# A nanobody against the helical surface of a Campylobacter beta-lactamase

An aspartate stood out on this face of the Campylobacter beta-lactamase. It projected from a helix, with a phenylalanine, a methionine and leucines nearby and an arginine one turn along, so a binder had to accommodate a charged group at the edge of a hydrophobic patch. The binder here was a nanobody (VHH) of 118 residues.

Target sequence: MKKTLLLFVVALCAFGGDFEDGLEAYTKADFKTAFDKFSIACEANNGDACTKLGSMYYFSRGVKADKQKAFELFTKACDANSKDGCSSLGGMYKKGESVSADAQKAQELFEKACELKEGYSCSVAGSYYLEKQTPEGFKKAKEFFDKSCSLGDKMGCQFAGDLRRSKRL

Starting nanobody: QVQLVESGGGMVQPGGSLRLSCAASGFTLSYSYLSWVRRAPGKGPEWVSTINVLLGVTNYADSVKGRFTISRDNAKNTLYLQMNSLKPEDTALYYCAALSLSDFEWHWGQGTQVTVSS

The two are predicted to dock like this:
Amino acid sequence: MKKTLLLFVVALCAFGGDFEDGLEAYTKADFKTAFDKFSIACEANNGDACTKLGSMYYFSRGVKADKQKAFELFTKACDANSKDGCSSLGGMYKKGESVSADAQKAQELFEKACELKEGYSCSVAGSYYLEKQTPEGFKKAKEFFDKSCSLGDKMGCQFAGDLRRSKRL
Amino acid sequence: QVQLVESGGGMVQPGGSLRLSCAASGFTLSYSYLSWVRRAPGKGPEWVSTINVLLGVTNYADSVKGRFTISRDNAKNTLYLQMNSLKPEDTALYYCAALSLSDFEWHWGQGTQVTVSS
């Protein structure tokens, strides 16, 4: 019992350790180490590591830029429920980067990121409903902006206030 | 190519007025969240005024309420800031900023200087 629990704890720390080691290296601008650590953790299905690795390809941090590879990694990240992965993938669908632009797919991904508590994505999702200019859209937008605000996104707080002051609800 | 260009800054005495303009190209202001932001010497950025175009709502910082008026002209694709009763504290570099609500990206101008002094 105690030895088995210790082995599970050590194994869990080792898997989380690669992602955390990657983050530490990244903040020190050691992009070679960060890339290696994020690659190991992403192969172990750590969604947030896949997100970081995808961002390194997207922005050419420690590796030659490759938006197609970034798209594949953000897809894997979102499938593993990384909130930042879903948000990044949504952005690529919105801009048509490595994929044909698809506003409806982008909206689905920002809504998923919002459900995963990514505050920025809640504001983006709310703005899609705001743009419909319908009573139902205003109600949905308020729900998303309120959630965005509660998650610390200042634009969510601002949009929620604007919507309330507009008296469209 | 999205571009925002501010103009209308300059030197003015306390109590004076200026009207800032921000001309947009490469997108339309009618589908945007529009803002004026200022940066006083040695200070961080401060939001001055906003328009949420889709909702028709304007907002002002407490420090400028009653003195500044934000407006826009869709035909000219231009945002304005009318600044009245200017104070030395209003001295700053004033930026136009726009968030396109369709792609949720911020665009910034390079700023125009406003100096209020005797």

All structures and outcomes below came from computational prediction, and none was measured in an assay. Residues are numbered sequentially along each chain, not by an antibody scheme.

In the starting model, that aspartate, target D162, was surrounded by the binder's CDR2 residues N52, L55, V57 and N59. Y33 of CDR1 lay against target M155, Q158 and F159. From CDR3, F104 rested on target Y120, S123, V124, S127 and F159, while E105 formed a salt bridge with target K95. Each variant was made from, and compared with, the best design so far, called the baseline.

## CDR2 around the target aspartate

With N52->F in CDR2, predicted affinity rose. The asparagine had touched target D162 and hydrogen-bonded to it. Phenylalanine gave up the bond, but stayed against D162 and also reached target L130 and F159. Nearby, binder L54 traded target E131 for Q133, and binder L55 lost touch with L130. Covering the hydrophobic patch was probably worth more than a hydrogen bond that water could also supply. The mutation was carried forward.

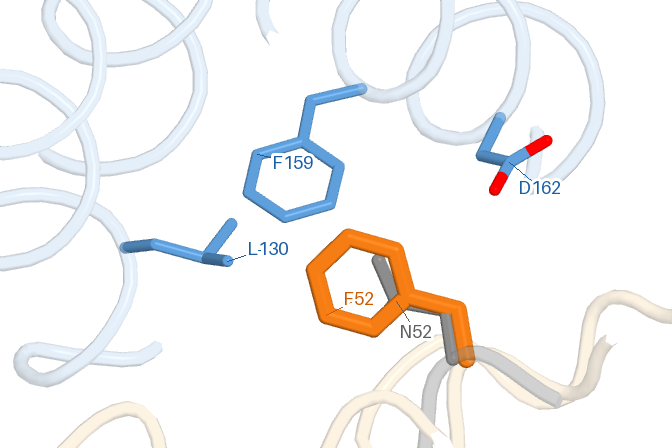
N52->F beside target L130, F159 and D162, with the old side chain in gray, the new one in orange and target residues in blue. In every panel, a dashed line is a polar contact in that particular model; the text follows the consensus of the predictions, so the two can differ.

V57->T, further along CDR2, was predicted to be harmful. Threonine has nearly the shape of valine and met the same target residues, D162, R165 and S166. However, binder N59 lost its hydrogen bond to R165, although binder L99 gained contact with target M155. Replacing a methyl group with a hydroxyl may have added a cost for shedding water without providing a bond in return. The baseline kept V57.

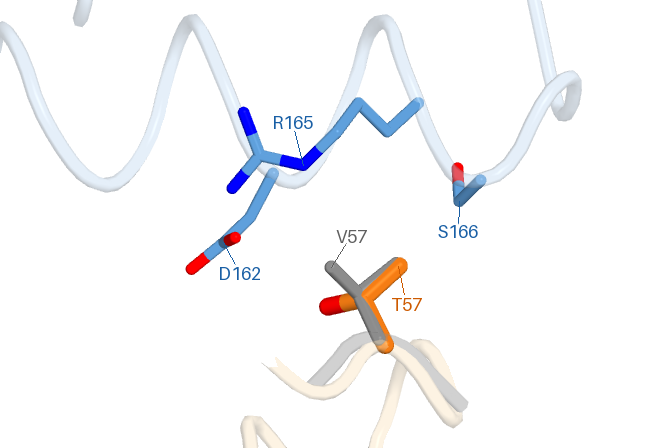
V57->T, shown with target D162, R165 and S166.

## CDR1 and CDR2 along the target helices

Computed binding went down sharply with Y33->S in CDR1. In the baseline, the tyrosine rested against target Q158 and F159. With serine, the nanobody could not be placed reliably on the target, so there were no new contacts to examine. A likely reading is that so short a side chain could not cover the surface the ring had occupied. The tyrosine stayed.

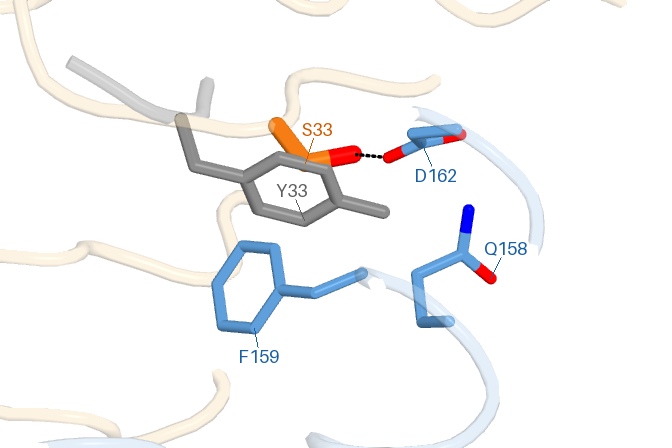
Y33->S near target Q158, F159 and D162.

The CDR2 mutation L55->W was predicted to destabilize the complex considerably. Leucine had lain against target D162, L163 and S166, with a backbone hydrogen bond to R168. Tryptophan spread over target L130, F138, L163, S166 and R168 but lacked that bond. Binder Y33 gained packing and a hydrogen bond with D162, yet binder F52 lost its contacts with L130, F159 and D162. The indole seems to have displaced its neighbor, showing how a side chain can gain surface at the expense of the wider interface. L55 was retained.

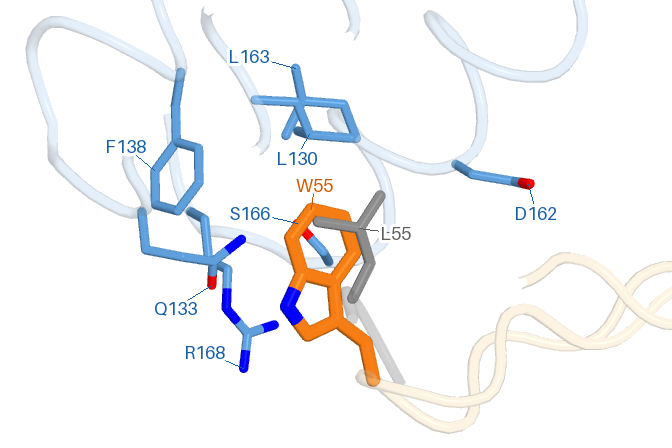
L55->W among target residues including L130, F138, D162, L163, S166 and R168.

Predicted affinity was much lower with N59->Y, at the end of CDR2. The asparagine had hydrogen-bonded to both D162 and R165 of the target. Tyrosine touched both but bonded only to D162, and new contacts from binder L55 to target L130 and binder L99 to target M155 did not compensate. An amide carries a donor and an acceptor close together, which probably suited the neighboring acid and base better than a long phenol did. The variant was set aside.

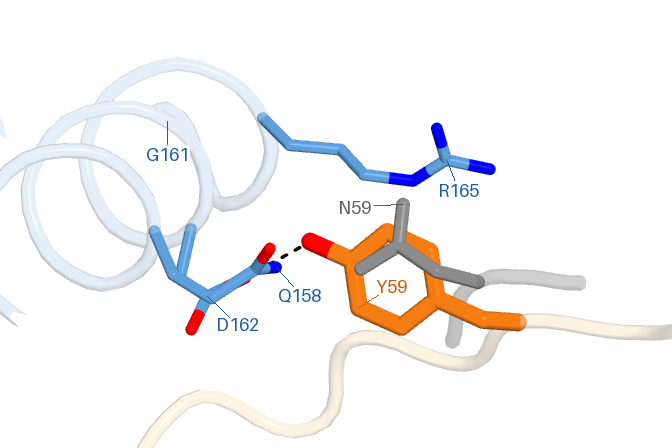
N59->Y with target Q158, G161, D162 and R165.

N59->T put a smaller residue at the same position, and predicted affinity fell. Threonine leaned on target R165 but made neither of the asparagine's hydrogen bonds, although binder Y33 picked one up with target D162. Both replacements offered a hydroxyl, so polarity alone was apparently insufficient without the reach and geometry of the amide. N59 remained in the baseline.

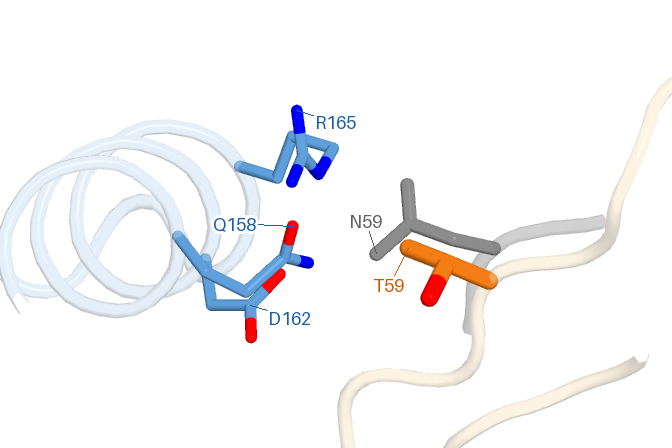
N59->T next to target Q158, D162 and R165.

Back in CDR1, Y33->W was predicted to be harmless, leaving computed binding about the same. Tryptophan preserved the tyrosine's contacts with target Q158 and F159, extended to M155 and hydrogen-bonded to D162. Set beside the serine variant, this suggested that a broad aromatic face was what mattered, and that either ring could supply it. The added contacts brought no clear advantage, and the baseline was unchanged.

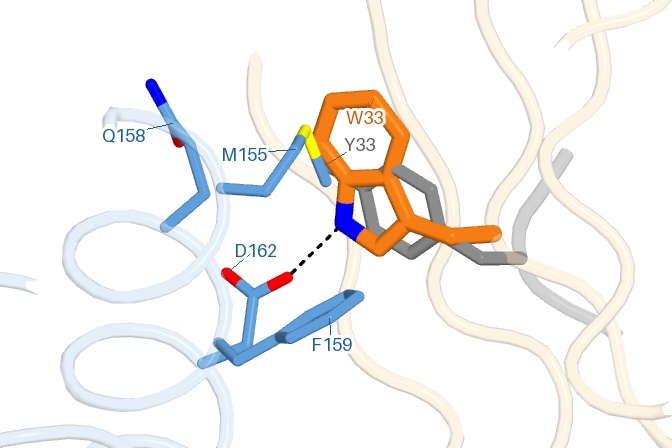
Y33->W alongside target M155, Q158, F159 and D162.

With L54->Y in CDR2, predicted affinity fell steeply. Both side chains touched target L130 and Q133. Tyrosine added a hydrogen bond to Q133, and binder Y33 gained one to target D162, but the backbone bond between position 54 and target R168 disappeared. Fitting the longer ring may have shifted the loop's main chain, though these contacts hardly explain the size of the drop. Leucine was kept.

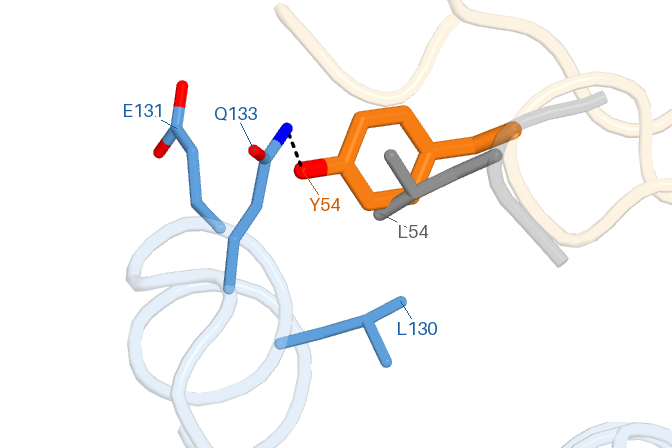
L54->Y with target L130, E131 and Q133.

V57->I in CDR2 left predicted affinity essentially unchanged. Like valine, isoleucine sat against target D162, R165 and S166, and no contacts changed elsewhere. These polar residues also have carbon segments against which a nonpolar side chain can rest. That could explain why an extra carbon was tolerated where threonine's hydroxyl was not. The baseline continued with valine.

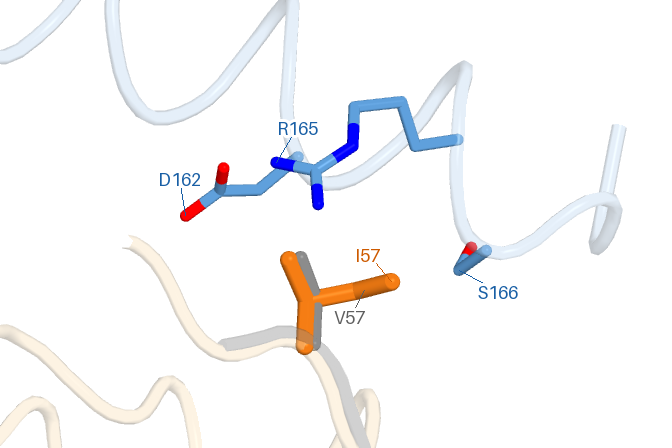
V57->I beside target D162, R165 and S166.

## CDR3 beside the hydrophobic patch

Computed binding went up with L101->F in CDR3. The leucine had only grazed target K94, S127, L130, E131 and F159, whereas phenylalanine settled against S127 and F159. Binder L55 lost its backbone hydrogen bond to target R168, but the larger, flatter side chain plausibly outweighed that loss by filling a loosely occupied space. F101 joined F52 in the baseline.

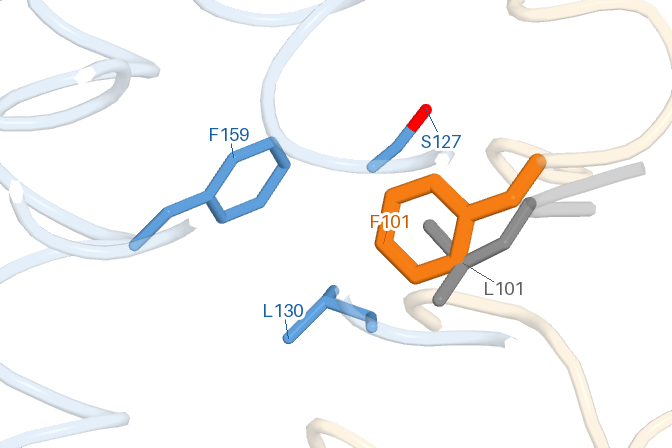
L101->F near target S127, L130 and F159.

## CDR1 and CDR2 on the aspartate's helix

V57->D in CDR2 was predicted to be very harmful. Valine had contacted target D162, R165 and S166, while the aspartate variant gave no trustworthy arrangement of the complex. Although R165 might seem a natural salt-bridge partner, the new carboxylate would also have been close to D162. Charge repulsion and the cost of burying a charge are plausible causes, consistent with the milder penalty for threonine. The mutation was dropped.

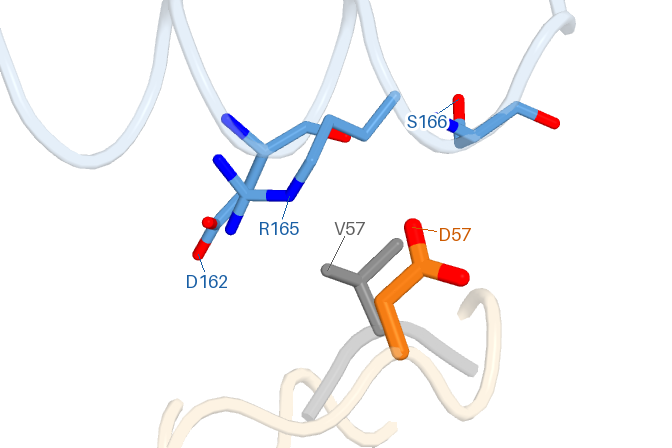
V57->D laid onto the earlier design's pose, with target D162, R165 and S166.

For Y33->L in CDR1, predicted affinity was far lower. In this baseline the tyrosine lay on target F159, and leucine merely brushed Q158 and F159. Hydrogen bonds from binder Y31 to the backbone of target S127 and from the backbone of binder S102 to target K94 were also lost, although binder L54 and L55 gained contacts. Hydrophobicity alone did not appear to be enough, since only the aromatic residues tried at position 33 sustained computed binding. Y33 was retained.

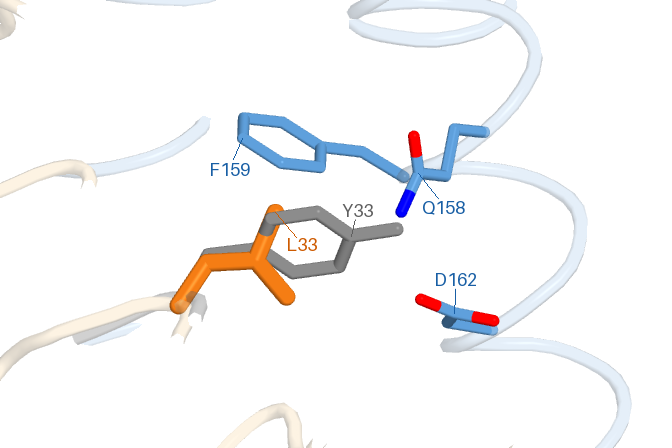
Y33->L, shown with target Q158, F159 and D162.

The CDR2 mutation T58->I made little difference to predicted affinity. Threonine had scarcely reached target R165, and isoleucine had no consistent partner on the target. Binder L55 gained contact with target L130 and a backbone bond to R168, while binder Y31, L54 and S102 lost interactions. The side chain probably lay too far outside the interface for this exchange to matter, and T58 stayed.

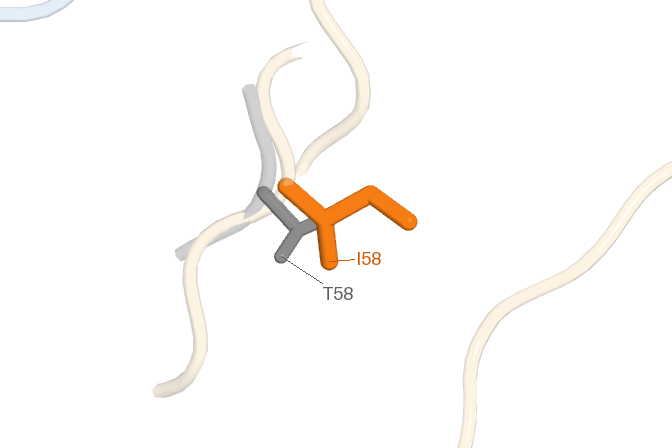
T58->I, with no target residue near enough to be drawn.

## The CDR3 loop

F101->V in CDR3 sent computed binding down by a wide margin. Valine still touched target S127 and also met E131, but it lost the ring's contact with F159. Binder Y31 also lost its hydrogen bond to the S127 backbone. Together with the leucine comparison, this suggested that the position needed a large side chain, and that short, branched valine left the space underfilled. The baseline kept phenylalanine.

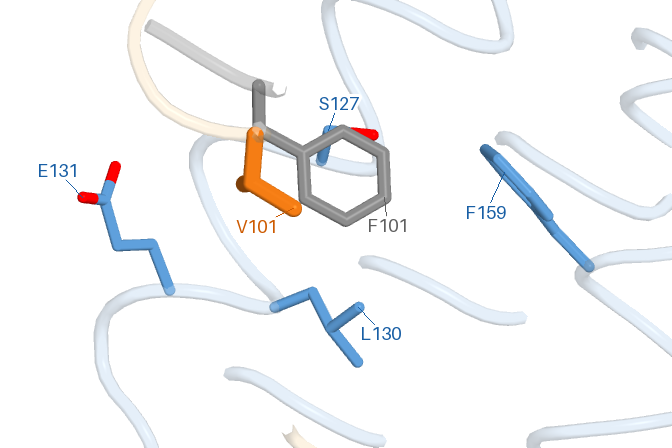
F101->V among target S127, L130, E131 and F159.

S100->P, next door in CDR3, was predicted to stabilize the complex. Neither serine nor proline made lasting contact with the target. Binder D103 came to rest on target K95, while binder F101 lost contact with target F159, and the hydrogen bonds from binder Y31 to target S127 and binder S102 to target K94 disappeared. The contacts alone did not explain the gain. Proline restricts backbone rotation and may have held the loop in a shape suited to the site. The mutation was carried forward.

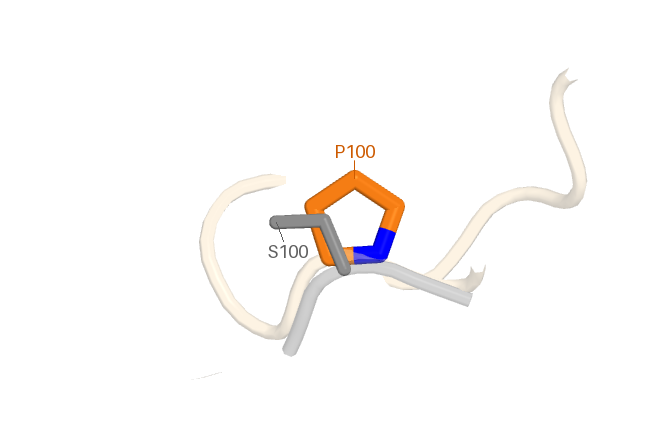
S100->P, with no target residue close enough to appear.

## The interface as a whole

The best design of the series was N52->F/S100->P/L101->F. Its predicted affinity was far higher than that of the starting nanobody, and its interface was modelled with confidence.

Final nanobody: QVQLVESGGGMVQPGGSLRLSCAASGFTLSYSYLSWVRRAPGKGPEWVSTIFVLLGVTNYADSVKGRFTISRDNAKNTLYLQMNSLKPEDTALYYCAALPFSDFEWHWGQGTQVTVSS

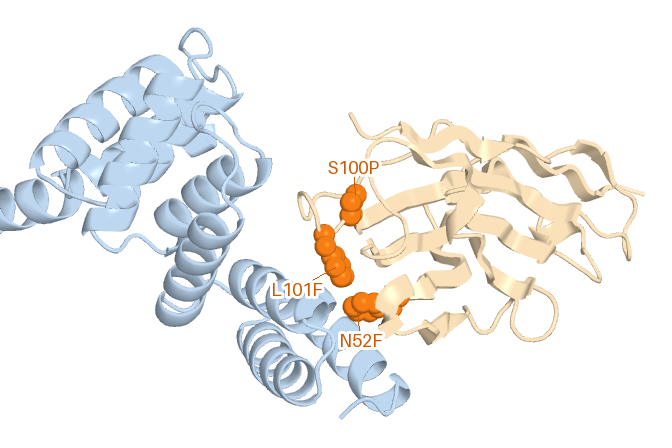
The whole final complex, with the target in pale blue, the binder in pale orange and the side chains that differ from the start as orange spheres.

The predictions favored aromatic side chains over the target's hydrophobic patch: tyrosine or tryptophan at binder position 33 against F159, and phenylalanine at 52 across L130, F159 and D162. They also favored phenylalanine at 101, which in the final model lay against target S127, L130 and E131, with proline before it. Binder L99, F104 and W106 covered more of the surface around target M155 and F159, and binder E105 kept its salt bridge with target K95, but these positions were never varied.

Around target D162 and R165, the predictions favored asparagine at binder position 59 to bond with both, and nonpolar valine or isoleucine at 57. Leucine was preferred at 54 and 55, where the backbone bonded to target R168. The changes to avoid, by the same predictions, were bulky rings at 54, 55 or 59, threonine in place of the amide at 59, a polar or acidic residue at 57, and loss of the aromatic ring at 33 or 101.